The target is a response regulator from Mucilaginibacter.

Target sequence: MTKTMFKKILVVEDDRKTLSSLYTLLMQHGYEVQTLTEAEYIFQEVTAFNPHLILLGALSHGSNGAMICAALKSAPLTSKIPVISVLGSKQSLVKLYENADCSPDDFIMKPINAQVLLNKIEYRFIAN

Starting binder: MSRDAVYIFERDGRYYLVYRGRVFEIAASVARNGSEAPRFLRAFARWLESLPPDQRPRVRRRR

The two are predicted to dock like this:
Amino acid sequence: MTKTMFKKILVVEDDRKTLSSLYTLLMQHGYEVQTLTEAEYIFQEVTAFNPHLILLGALSHGSNGAMICAALKSAPLTSKIPVISVLGSKQSLVKLYENADCSPDDFIMKPINAQVLLNKIEYRFIAN
Amino acid sequence: MSRDAVYIFERDGRYYLVYRGRVFEIAASVARNGSEAPRFLRAFARWLESLPPDQRPRVRRRR
């Protein structure tokens, strides 16, 4: 019997309500999900979980997201993992582009529309 | 001096992370924000050191 491969998503977010909602939504749509609330564990979690996509939410400051994205994009192995940033404001979007040495692959604004998020995720898995 | 110390220096508009005698060129956003996130910066340094040399951030030399 052939095991079905599930797409793996790492959700990085420090707001517990947002994190719980994203976890539930993604699990209900057939994804394998791991979560992080603290950026310092991201490298060990990416290595252990080997995600196919990262949702990178707000971690206290918008510039922390740019730092994490740039760090992940700095090595060939992790640079291939799509990053979708979850942003709380248009100001966070401006700061992301001003401060980023690389842009995330996509973004979504809060409040998160579930179908829009799911469409963005599926597009990344189809488009390669 | 701690063997696990991590620090950042800037030279000619480029940013570098020093960890356990190794020097890695890093993105400006990591340098700018990493000084206020020392635990993240240490985790990043440990990860870079653990990578095979061909999987590390490239250090470009000027000609």

All structures and binding effects here are computed, not measured.

## Mutant 1: A27D and A43Y

The binder's loop residue A27 grazes target A70 and D101, while A43, in helix 2, rests against target E40. Which way do A27D and A43Y shift affinity?

Sharply downward, by prediction. D27 makes no steady contact, Y43 meets target E40 and Y41, and binder F40 loses target A71. An acid near target D101 may be repelled.

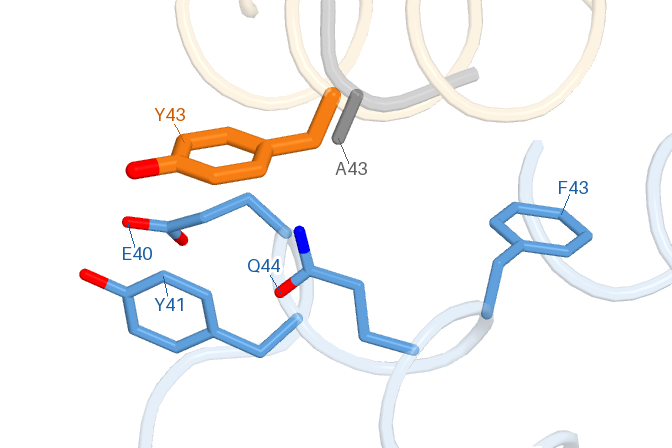
A43Y beside target E40 and Y41, with the old side chain gray, the new one orange and target residues blue. Only one of the repeated predictions is pictured each time, with dashes for its possible hydrogen bonds; the text goes by what most predictions agree on, which may be fewer bonds.

## Mutant 2: A27P and F40L

Binder A27 only skims the surface, whereas F40, in helix 2, touches target A39, F43, M67, I68 and A71. With A27P and F40L, would binding get stronger?

Yes, it is predicted to, and both changes are kept. P27 settles against target A70 and S74, and L40 against A39, N64, M67 and I68. Binder L41 gains target M67, and binder R58 a backbone hydrogen bond to target S74. Proline may steady the loop, and leucine may fit the greasy patch better.

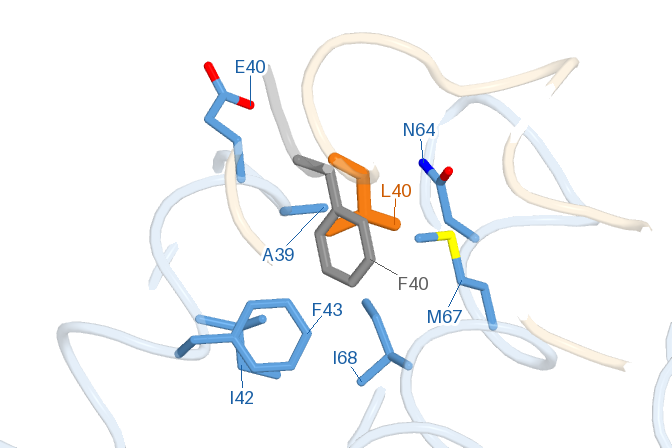
F40L among target A39, F43, N64, M67 and I68.

## Mutant 3: E36K and F44Y

Binder loop residue E36 hydrogen-bonds to target S63, and F44, in helix 2, contacts target F43 and A71. Is E36K with F44Y neutral for binding?

No, it is computed to help, and both changes carry forward. K36 has no lasting partner, while Y44 retains the old contacts and adds target M67. The broader aromatic contact may outweigh the lost bond.

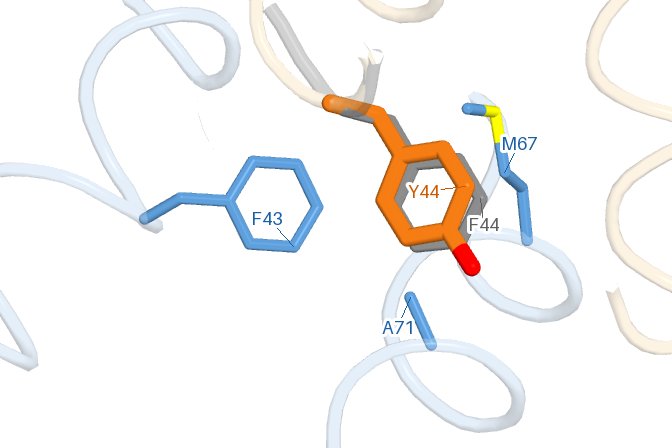
F44Y with target F43, M67 and A71.

## Mutant 4: Y19D and A37D

Binder Y19, in strand 2, has no steady target contact, and loop residue A37 brushes target N64. After Y19D and A37D, does the binder attach better?

Yes, in the model, making this the running best. D19 remains unengaged, but binder D37 and S35 both hydrogen-bond to target N64. Binder N33 moves from target M67 to A66, while binder S29 and R58 each lose a hydrogen bond. The new bonds plausibly anchor the loop, though neither change is tested alone.

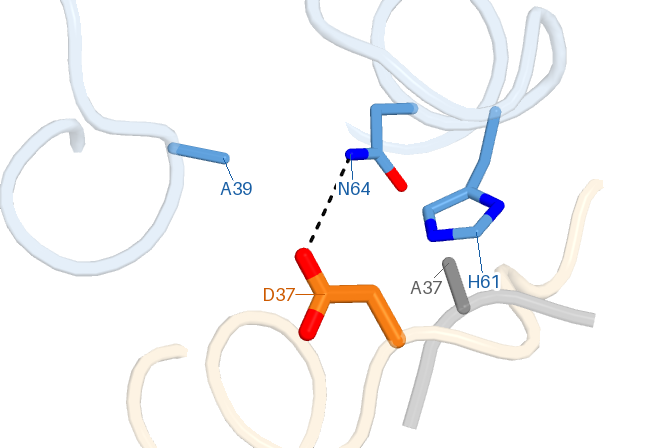
A37D near target A39, H61 and N64.

## Mutant 5: S29T and L40R

Binder S29, in helix 1, touches target D101, and L40 nestles among target A39, F43, N64, M67 and I68. How does S29T with L40R compare with the running best?

Its predicted affinity falls far short, and no reliable bound arrangement emerges. Burying arginine's charge in a largely nonpolar patch is the likely cost.

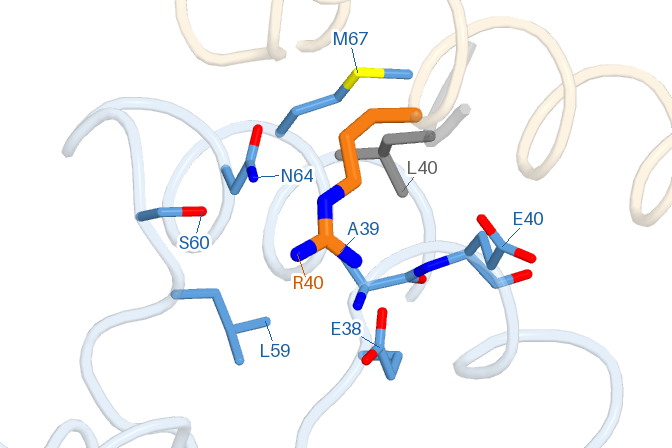
L40R laid onto the earlier pose, near target A39, E40, N64 and M67.

## Mutant 6: Y44W and P57Y

Binder Y44 lies against target F43, M67 and A71, and loop residue P57 against target S74 and A75. True or false: Y44W with P57Y weakens binding?

True, predicted binding is much weaker. W44 keeps the same partners, and Y57 adds target A71, hydrogen-bonding to its backbone. However, binder L41 loses target M67 and binder W47 loses target A71, suggesting that the larger rings crowd their neighbours.

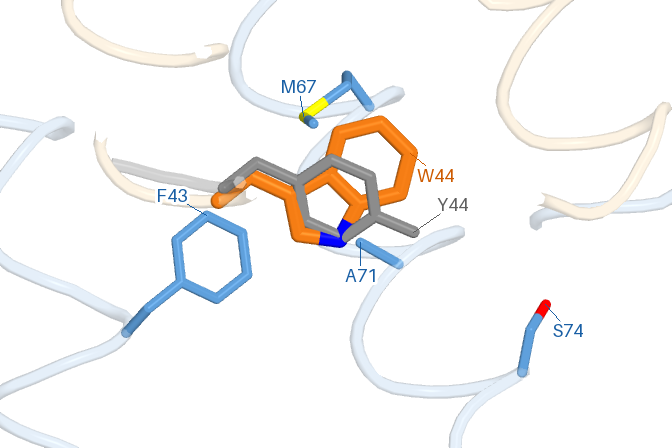
Y44W beside target F43, M67 and A71.

## Mutant 7: V30M and P57A

Binder V30, in helix 1, sits on target M67, A70 and A71, while P57 meets target S74 and A75. In which direction do V30M and P57A move affinity?

It is expected to drop steeply. The binder cannot be placed with confidence, so contacts offer no explanation. Methionine may be too long, or alanine may loosen the loop.

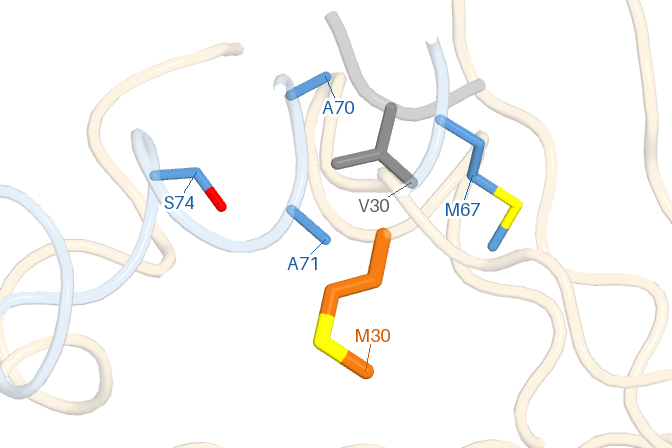
V30M overlaid on the earlier pose, with target M67, A70 and A71.

## Mutant 8: N33Q and Y44K

Binder N33, in helix 1, touches target A66 and hydrogen-bonds to N99. Binder Y44 covers target F43, M67 and A71. Would N33Q with Y44K strengthen binding?

No, modelled binding weakens greatly, and the complex is uncertain. Lysine is probably a poor substitute for a ring on this hydrophobic surface, though N33Q may contribute.

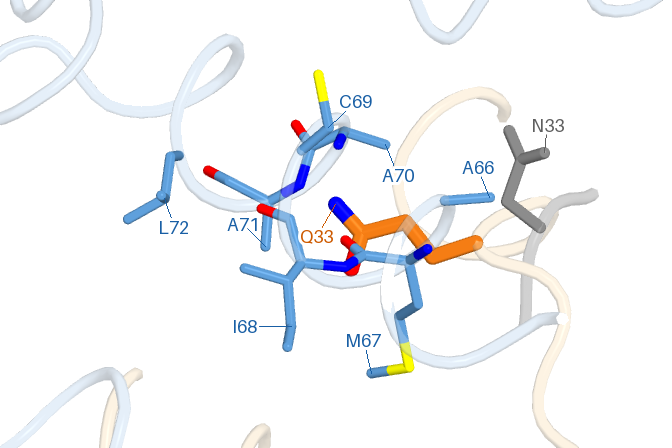
N33Q placed on the earlier pose, near target A66, M67 and A70.

## Mutant 9: S29Y and L40T

Binder S29 contacts target D101, and L40 fills the patch around target M67 and I68. Is S29Y with L40T neutral?

No, it is predicted to be very harmful. Y29 shifts to target A70, S74 and C102. T40 hydrogen-bonds to target S63 but keeps only I68 of leucine's partners, and binder R39 loses its salt bridge to target E40. Threonine seems too small and polar here.

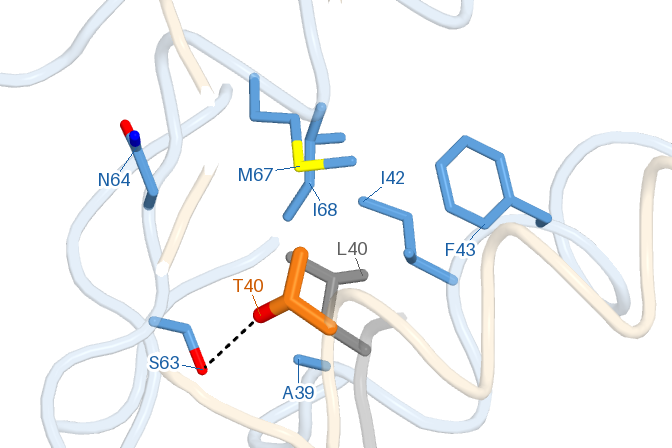
L40T among target A39, S63, M67 and I68.

## Mutant 10: V30A and L40F

Binder V30 and L40 share target M67, with V30 also covering target A70 and A71. Does the binder hold on better after V30A and L40F?

No, its computed hold is much poorer. A30 scarcely reaches target M67 and A70, while F40 keeps leucine's partners except target N64. Alanine probably leaves a gap, and restoring phenylalanine may undo some of mutant 2's gain.

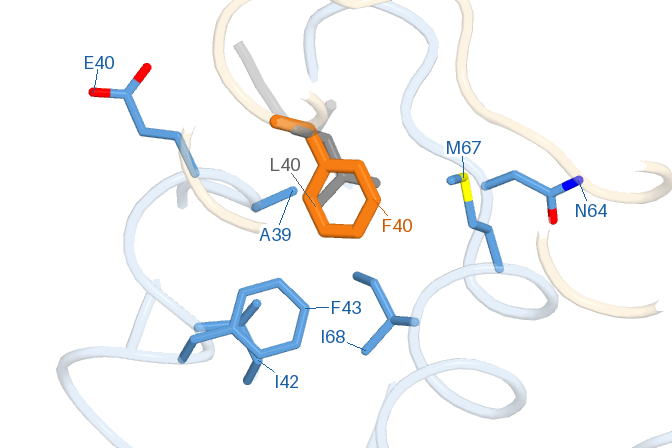
L40F with target A39, F43, M67 and I68.

## Mutant 11: N33I and R39N

Binder N33 hydrogen-bonds to target N99, and R39, in helix 2, forms a salt bridge with target E40. How does N33I with R39N compare with the running best?

Predicted affinity matches closely, and neither change is kept. I33 touches target A66, M67 and N99, and N39 hydrogen-bonds to target E40. These contacts may offset the lost ones.

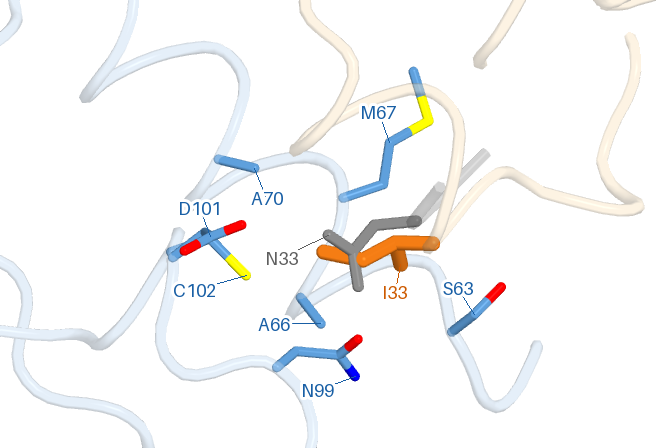
N33I near target A66, M67 and N99.

## Mutant 12: R32Y and W47Y

Binder R32, in helix 1, pairs its charge with target D101. W47, in binder helix 2, contacts target F43, A71 and A75 and hydrogen-bonds to T47. True or false: R32Y with W47Y makes a weaker binder?

True, far weaker by prediction, with no dependable placement. Losing the salt bridge, tryptophan's broad ring or both could be responsible.

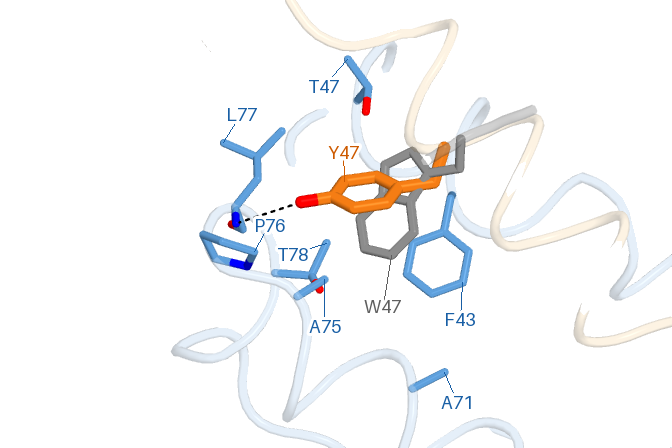
W47Y beside target F43, T47, A71 and A75.

## Mutant 13: R39K and A43E

Binder R39 and A43 both lean on target E40. Which way do R39K and A43E push affinity?

Neither way: computed affinity barely shifts, and the running best stands. K39 touches target E40 without a salt bridge, and E43 meets target E40 and Y41. With mutant 11, this suggests the bridge is dispensable.

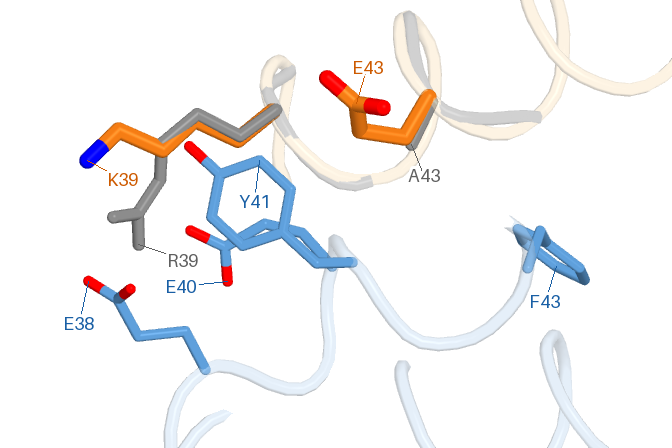
A43E and R39K near target E38, E40 and Y41.

## Mutant 14: V30L and W47L

Binder V30 and W47 both touch target A71, reaching also to target M67 and F43 respectively. Would V30L with W47L tighten binding?

No, it is expected to weaken greatly, and no trustworthy complex forms. Both replacements are hydrophobic, so size and shape probably matter at one or both positions.

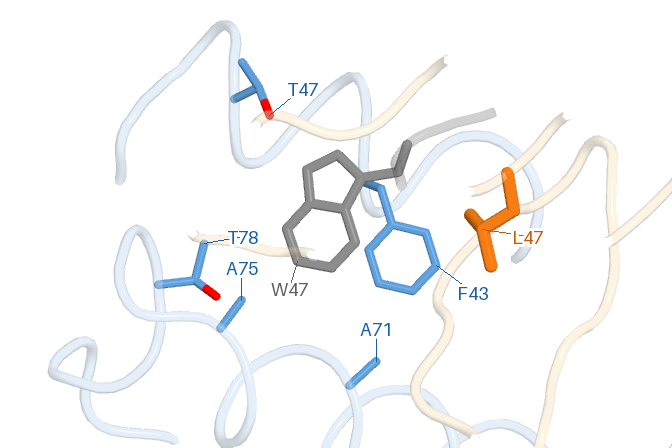
W47L superimposed on the earlier pose, with target F43, T47, A71 and A75.

## Mutant 15: S29V and Q55Y

Binder S29 touches target D101, and loop residue Q55 hydrogen-bonds to the backbone of target L77. Is S29V with Q55Y neutral?

Yes, by prediction, and neither is adopted. V29 contacts target A70, D101 and C102, while Y55 rests on target L77 without the bond. Since valine resembles threonine in shape, this points toward L40R as mutant 5's problem.

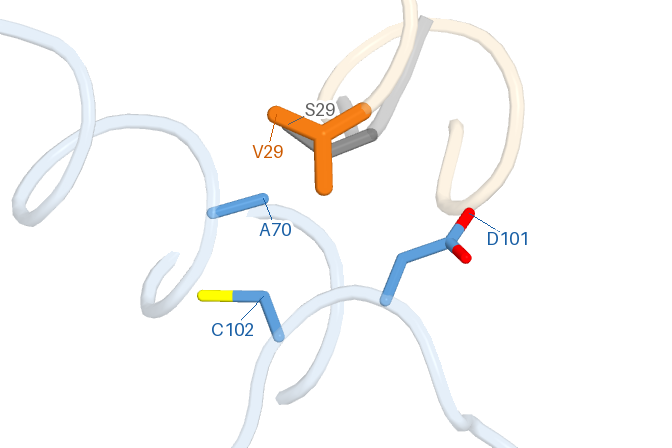
S29V beside target A70, D101 and C102.

## Mutant 16: N33R and L40V

Binder N33 meets target A66 and N99, and L40 spans target A39, F43, N64, M67 and I68. After N33R and L40V, does the binder attach better?

No, it is predicted to attach less well. R33 hydrogen-bonds to the backbone of target L96, N99 and C102, but V40 reaches only target A39 and N64. The lost hydrophobic contact likely outweighs the new bonds.

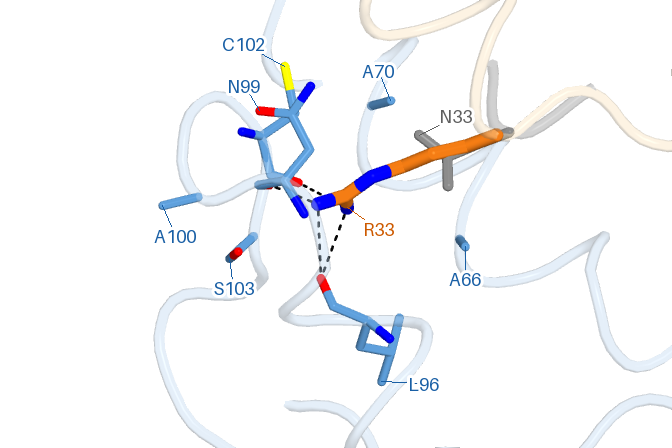
N33R with target A66, L96, N99 and C102.

## What the target wants

The best design is mutant 4, carrying Y19D, A27P, E36K, A37D, F40L and F44Y. It is predicted to bind far better than the start.

Final binder: MSRDAVYIFERDGRYYLVDRGRVFEIPASVARNGSKDPRLLRAYARWLESLPPDQRPRVRRRR

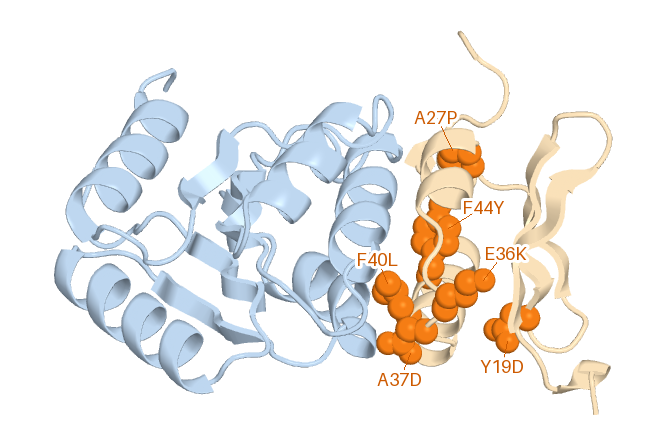
The final complex, with the target pale blue, the binder pale orange and side chains that differ from the start as orange spheres.

The predictions favor closely fitted hydrophobic side chains over target F43, M67, I68 and A71: valine at binder position 30, leucine at 40, tyrosine at 44 and tryptophan at 47. Around them, they favor binder P27 and P57 against target S74, binder D37 bonding to target N64, and possibly binder R32 paired with target D101. Binder positions 29, 33, 39, 43 and 55 accept some variety.

They argue against charge or a smaller side chain at binder position 40, lysine at 44, resizing V30, shrinking W47, and enlarging 44 and 57 together. Because every mutant pairs two changes, each single-position preference remains an inference.